The target was a transglycosylase SLT domain-containing protein from Magnetovibrio, and the sequence used may represent just one domain of it. The binder was a 72-residue minibinder. All structures and binding effects described here came from calculation, and none was measured in an experiment.

Target sequence: MINIEQFRTRVVQPVLQTLAGWNAQMNSLAAENLLVGTAVQESRLTYLAQVGGGPALGVMQIEPNTHDDVWTNYLAYRTDLAQVVETFSAGDGHTAQQLPWNLAYSVAMSRLVYWRQPAPLPTDGTDIEALGAFWKTHYNTPGGAGTAAEWVANYQKYVTSP

Starting binder sequence: EEKFKGYLSSSPLVKKYGEKTLEIAKKIKNKKKAAKYLEKLLKEAEKDEKKGGELFQVMIDDLKELIEEYSQ

Predicted structure:
């Protein structure tokens, strides 16, 4: 498992600070804690591909079609933000194949998945139950295998009480 | 304008206002006249503001910028 405080301080915080240069709402305690907890839930910060051979990639477990949808249907029409996101991408452009090995790019794309959701982030970034519910509804989705209670339990076990 | 095409594949509420914005921009050639229709659309969108997510707030700001641009 990647050290969670190092993931927070060396990856998540710098990524959110860079995205906040485009829009300050990108960087909030709710966003930071949501992304840290999502990485723990999705991969334990251990798996770089989906266990059992499914399509999800990287510690944030983003599917290629979800990744491509963000670029094709949002970033293609917002070139200022697209340029900021490209700064995380390694010299091969913005491909989904980077998600397994590019932590900063994976976190940036995960933030954009949440950014496009129909609901605002929880106002209280310390309300881990609200964060778990947000993950379940908007990231894992109702049809996904995980539960909001599972997200909260993993957050408490690995983030709050490591 | 071009930014509003990015809302067409978004949630239903963001899509609704993105489509209406593009429709006004397409149909009304006089920009100052289009701006008045866009101001009415903005008032409607602001009533829905608390129902939207982070992207809806950005769309509201984009609509304000388009109105300002068209009013020049």
């Amino acid at each position: 498992m990647i050290n969670i405080e190092q993931f927070r301080t060396r990856v998540v915080q710098p990524v959110l600070q860079t995205l906040a240069g485009w829009n300050a709402q990108m960087n909030s305690l709710a966003a930071e804690n949501l992304l840290v907890g999502t990485a723990v839930q999705e991969s334990r910060l251990t798996y770089l591909a989906q266990v059992g051979g499914g399509p999800a990639l990287g510690v944030m477990q983003i599917e290629p079609n979800t990744h491509d949808d963000v670029w094709t249907n949002y970033l293609a029409y917002r070139t200022d933000l697209a340029q900021v996101v490209e700064t995380f991408s390694a010299g091969d452009g913005h491909t989904a194949q980077q998600l397994p090995w590019n932590l900063a790019y994976s976190v940036a794309m995960s933030r954009l998945v949440y950014w496009r959701q129909p609901a605002p982030l929880p106002t209280d970034g310390t309300d881990i139950e609200a964060l778990g519910a947000f993950w379940k509804t908007h990231y894992n989705t109702p049809g996904g295998a995980g539960t909001a209670a599972e997200w909260v339990a993993n957050y408490q076990k690995y983030v709050t009480s490591p | 304008e071009e930014k509003f095409k990015g809302y067409l594949s978004s949630s239903p509420l963001v899509k609704k206002y993105g489509e209406k914005t593009l429709e006004i921009a397409k149909k009304i050639k006089n920009k100052k006249k289009a701006a008045k229709y866009l101001e009415k659309l903005l008032k409607e969108a602001e009533k829905d503001e608390k129902k939207g997510g982070e992207l809806f707030q950005v769309m509201i700001d984009d609509l304000k910028e388009l109105i300002e641009e068209y009013s020049q």

The site on the target included the helical residues Trp22, Gln25, Asn73, Tyr74, Tyr77, Asp80, Arg111, Tyr114, Trp115 and Arg116, along with loop residues Arg78 and Gln117 through Leu121. The starting binder faced it with helix 1, helix 4 and loop residues. Each round made one mutation in the best design so far and was compared with that design.

## Round 1: Lys5Pro

Lys5Pro had a neutral predicted effect and was not kept. Binder Lys5, in helix 1, rested against target Tyr77, and proline did the same, suggesting that this contact did not need a positive charge. A backbone hydrogen bond also appeared between binder Leu55 and target Trp115, without a net benefit.

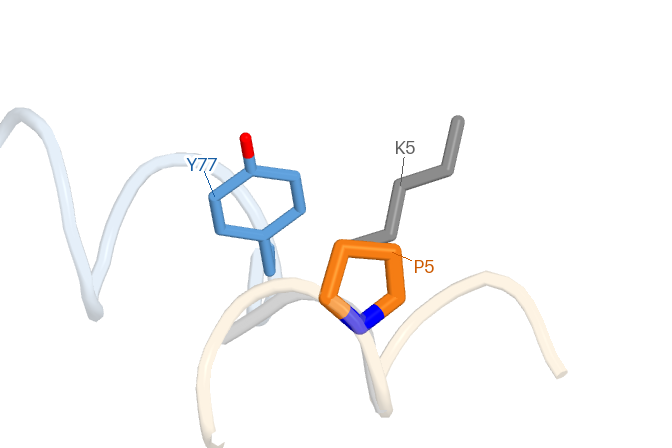
Lys5Pro beside target Tyr77, with the old side chain in gray, the new one in orange and target residues in blue. Each close-up shows one of several predicted models, with close polar atoms joined by dashes; the text goes by what most predictions agree on, which may be fewer bonds.

## Round 2: Val58Glu

Val58Glu was favored by the calculation and became the best design so far. In binder helix 4, Val58 had packed against target Trp22 and Trp115. Glutamate kept the Trp22 contact, reached Tyr74 and Arg78, hydrogen-bonded to Tyr74 and Trp115, and formed a salt bridge with Arg78. The backbone bond from binder Leu55 to target Trp115 appeared here too.

Tyrosine and tryptophan carry hydrogen-bond donors on their rings. A carboxylate able to accept from both while pairing with an arginine probably suited this spot better than a purely nonpolar side chain.

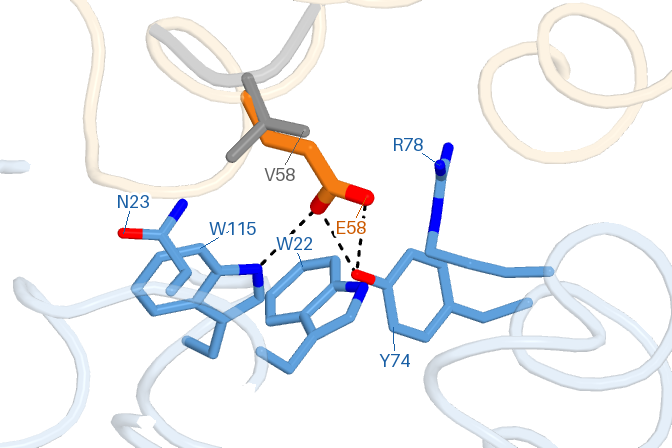
Val58Glu among target Trp22, Asn23, Tyr74, Arg78 and Trp115.

## Round 3: Glu58Gly

The predicted effect of Glu58Gly was negative, so Glu58 stayed. Glycine made no lasting contact with the target, giving up the packing, the hydrogen bonds and the Arg78 salt bridge. This supported the value of the glutamate side chain, although glycine's tendency to destabilize helices may also have contributed.

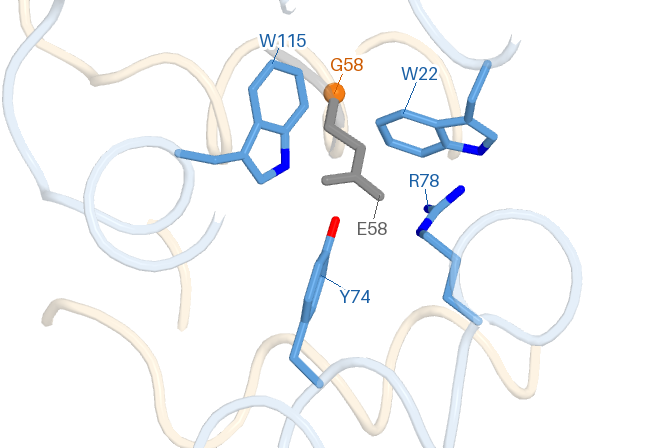
Glu58Gly with target Trp22, Tyr74, Arg78 and Trp115.

## Round 4: Gln57Met

The calculation was indifferent to Gln57Met, and it was not adopted. Binder Gln57, in helix 4, only grazed target Gln25, and methionine found no consistent partner. Despite lying next to Glu58 in the sequence, this position appeared to add little to the interface.

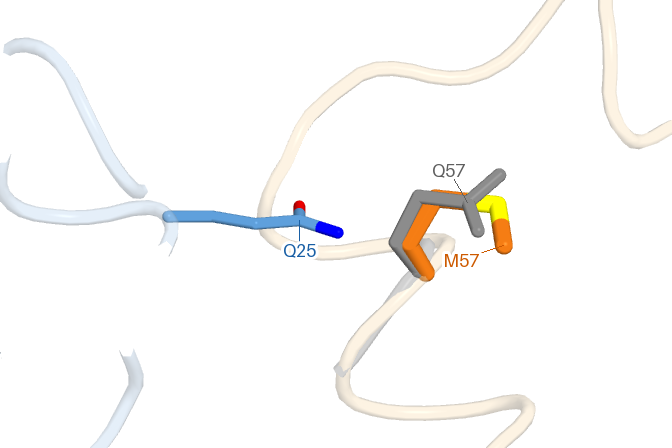
Gln57Met near target Gln25.

## Round 5: Glu54Lys

Glu54Lys was strongly disfavored by the calculation and was discarded. Binder Glu54, in helix 4, had formed a salt bridge with target Arg111 while lying against Trp115 and Leu121. With lysine, the binder could not be placed reliably on the target, so no new contacts could be assigned. A likely explanation was that the charge reversal turned attraction to Arg111 into repulsion.

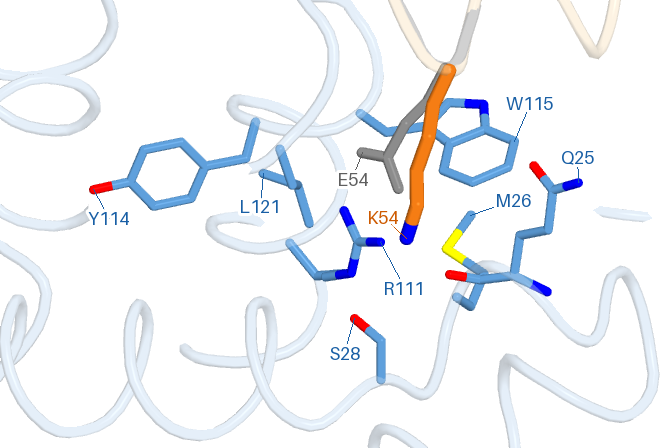
Glu54Lys laid onto the earlier design's pose, with target residues including Arg111, Tyr114, Trp115 and Leu121.

## Round 6: Lys5Ile

Lys5Ile left the prediction essentially unchanged, and Lys5 was retained. Isoleucine leaned on target Tyr77, as lysine and proline had. Since these very different side chains fared alike, the tyrosine seemed to need only some hydrocarbon surface from this helix 1 position.

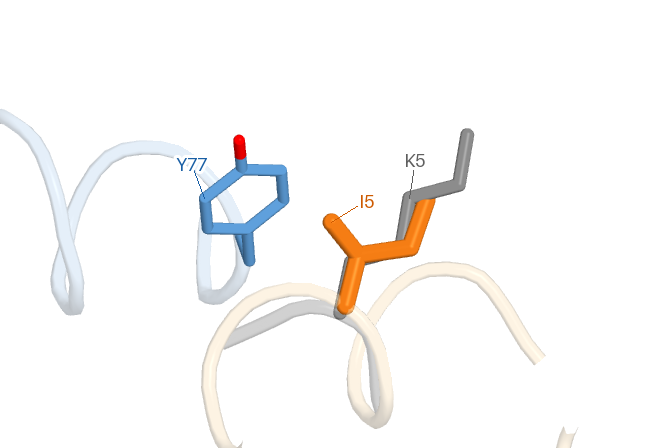
Lys5Ile beside target Tyr77.

## Round 7: Lys3His

For Lys3His the predicted effect was neutral, and the best design so far stood. Binder Lys3, in helix 1, packed against target Arg78, bringing like charges close together. Histidine kept the packing and replaced that pairing with a hydrogen bond. However, the backbone hydrogen bond between binder Gly53 and target Pro118 disappeared. The changes may have offset each other, or the original repulsion may have been mild.

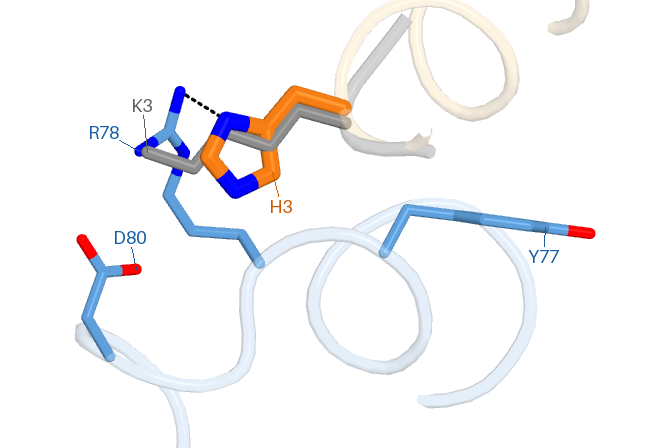
Lys3His with target Tyr77, Arg78 and Asp80.

## Round 8: Leu55Tyr

The calculation disfavored Leu55Tyr, which was dropped. Binder Leu55, in helix 4, nestled against target Tyr74, Trp115 and Arg116. Tyrosine preserved the backbone bond to Trp115 and the contacts with Tyr74 and Arg116, but no longer packed against Trp115.

Elsewhere, binder Gly53 lost its bond to target Pro118 and binder Glu58 stopped packing against target Arg78, while binder Lys3 gained a backbone hydrogen bond to that arginine. The larger, rigid ring probably fitted less well and shifted the surrounding interface.

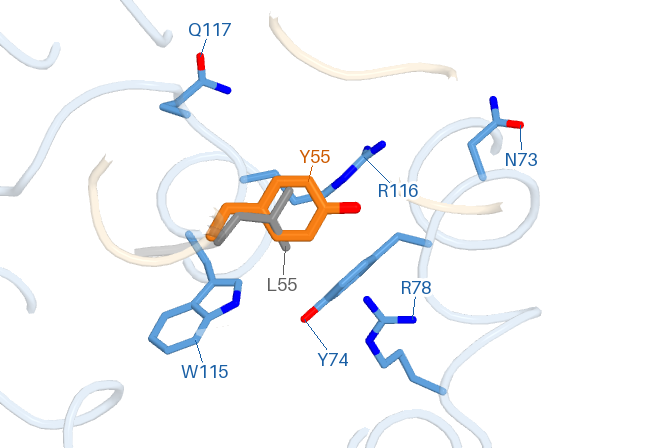
Leu55Tyr among target residues including Tyr74, Trp115 and Arg116.

## Round 9: Tyr7Glu

Tyr7Glu had a strongly negative predicted effect and was not carried forward. Binder Tyr7, in helix 1, had hydrogen-bonded to target Arg78, and the glutamate variant yielded no trustworthy model of the complex. Glutamate can pair well with arginine, so that contact alone did not explain the result. The aromatic ring may have supplied needed reach or supported the binder's own fold.

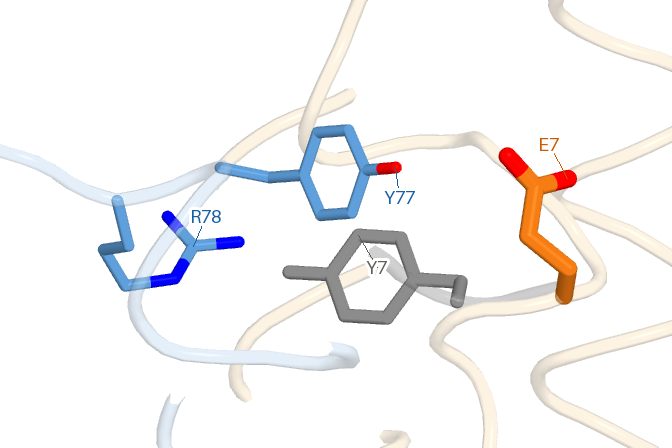
Tyr7Glu laid onto the earlier design's pose, near target Tyr77 and Arg78.

## Round 10: Leu55Ser

Leu55Ser was heavily disfavored by the calculation, leaving Leu55 in place. Serine still touched target Trp115 and kept the backbone bond to it, but lost leucine's packing against Tyr74 and Arg116. Together with the tyrosine result, this suggested a space suited to a medium-sized nonpolar side chain, which a small polar one left underfilled.

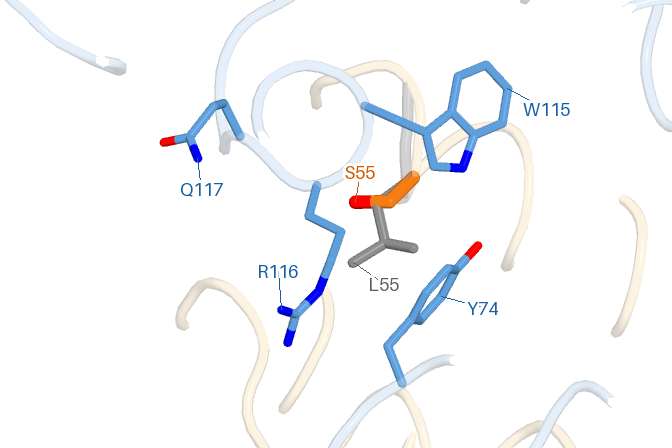
Leu55Ser with target Tyr74, Trp115, Arg116 and Gln117.

## Round 11: Glu54Arg

The predicted effect of Glu54Arg was strongly negative, and Glu54 was kept. As with lysine, no dependable binding pose emerged to replace the one in which glutamate met target Arg111, Trp115 and Leu121. Arginine can stack against aromatic rings, but any such benefit apparently could not make up for losing the salt bridge and putting a positive charge near Arg111.

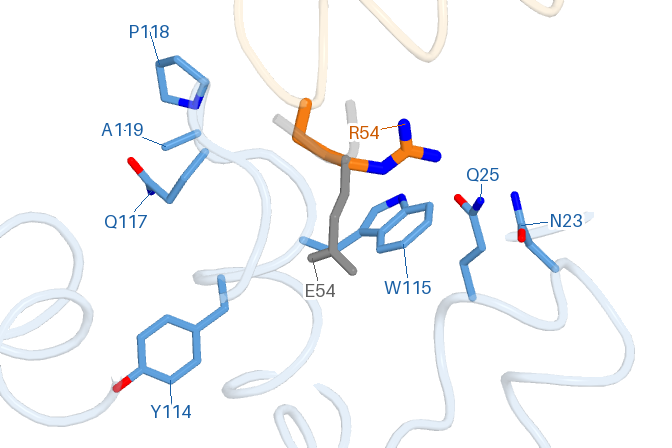
Glu54Arg with target residues including Gln25, Tyr114, Trp115 and Pro118.

## Round 12: Ser11Phe

The calculation favored Ser11Phe, which joined Val58Glu in the best design so far. Binder Ser11, in a loop, had touched target Pro118, and phenylalanine covered both Pro118 and Gln117. Aromatic rings pack well against proline, and the broader contact plausibly accounted for the gain. The improvement came despite the loss of the backbone bond between binder Gly53 and target Pro118.

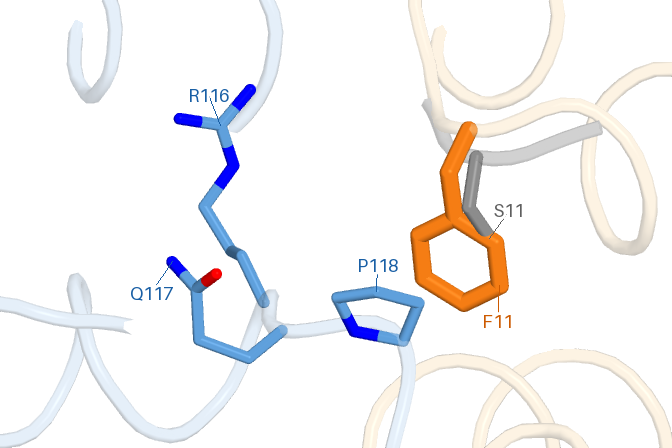
Ser11Phe beside target Arg116, Gln117 and Pro118.

## Round 13: Glu1Met

Glu1Met had a positive predicted effect and was carried forward along with Ser11Phe and Val58Glu. Neither glutamate nor methionine at the binder's N-terminus made a persistent contact with the target, so the contacts did not explain the gain. An indirect effect on the start of helix 1 or on overall charge was possible.

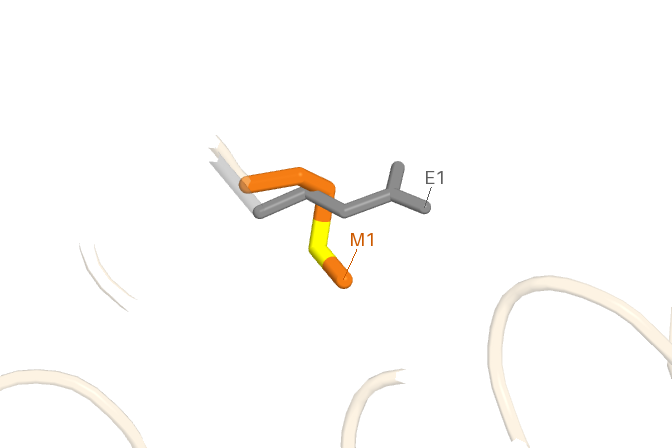
Glu1Met, with no target residue close enough to be drawn.

## Round 14: Asp62Ile

Asp62Ile was disfavored by the calculation and set aside. Binder Asp62, in helix 4, had formed a salt bridge with target Arg78, which isoleucine only brushed.

Other contacts shifted as well. Binder Lys3 traded its like-charge approach to target Arg78 for a backbone hydrogen bond, binder Glu58 moved its packing from Arg78 to target Trp115, and binder Leu55 stopped packing against Trp115. The missing salt bridge was the simplest explanation, suggesting that Arg78 was best served by both Glu58 and Asp62.

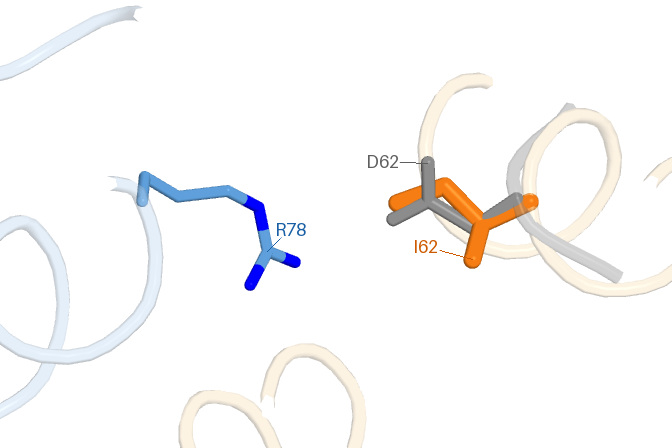
Asp62Ile beside target Arg78.

## Round 15: Glu54Met

For Glu54Met the predicted effect was strongly negative, and the mutation was not retained. Methionine packed against target Gln25 and Trp115 but lacked glutamate's salt bridge to Arg111 and its contact with Leu121. Binder Leu55 lost both its packing and its backbone bond with target Trp115, although the bond from binder Gly53 to target Pro118 returned.

Because an uncharged side chain also fared much worse, repulsion could not be the whole story at position 54. The acid itself seemed to be needed, perhaps also to hold neighboring Leu55 in place.

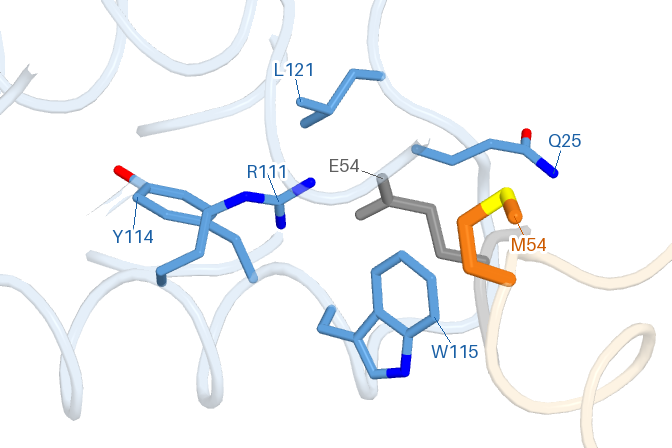
Glu54Met among target Gln25, Arg111, Tyr114, Trp115 and Leu121.

## Round 16: Phe11Met

The calculation disfavored Phe11Met, so Phe11 remained. Methionine in this binder loop kept the contact with target Pro118 but lost Gln117, leaving the same footprint that serine had. Nonpolar character alone was apparently insufficient, and the broad, flat ring probably mattered.

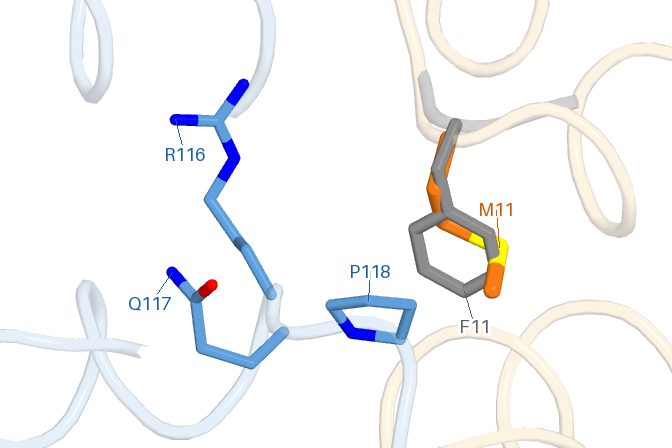
Phe11Met beside target Arg116, Gln117 and Pro118.

## The final design

The best design overall was Glu1Met + Ser11Phe + Val58Glu. It was strongly favored over the starting binder by the calculation, and its interface was predicted with confidence.

Final binder sequence: MEKFKGYLSSFPLVKKYGEKTLEIAKKIKNKKKAAKYLEKLLKEAEKDEKKGGELFQEMIDDLKELIEEYSQ

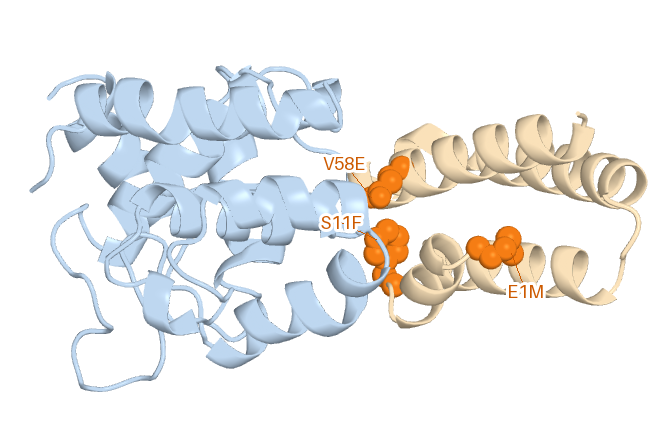
The whole final complex, with the target in pale blue, the binder in pale orange and side chains that differ from the start as orange spheres.

## What this target wants from a binder

The predictions favored an acidic face on binder helix 4. Glu54 paired with target Arg111 and was highly sensitive to replacement, whether by positive or neutral side chains. Glu58 and Asp62 paired with target Arg78, with Glu58 also hydrogen-bonding to Tyr74 and Trp115. Among these acids, binder position 55 did best with a medium-sized nonpolar residue, leucine, against target Tyr74, Trp115 and Arg116.

Outside that helix, the predictions favored an aromatic ring at binder position 11 over target Gln117 and Pro118, and keeping binder Tyr7. Methionine was preferred at position 1 for no evident structural reason, while binder positions 3, 5 and 57 tolerated the substitutions tried. The changes to avoid, according to the predictions, were removing any of these helix 4 acids, putting a bulky ring or a small polar residue at position 55, and giving up the rings at positions 7 and 11.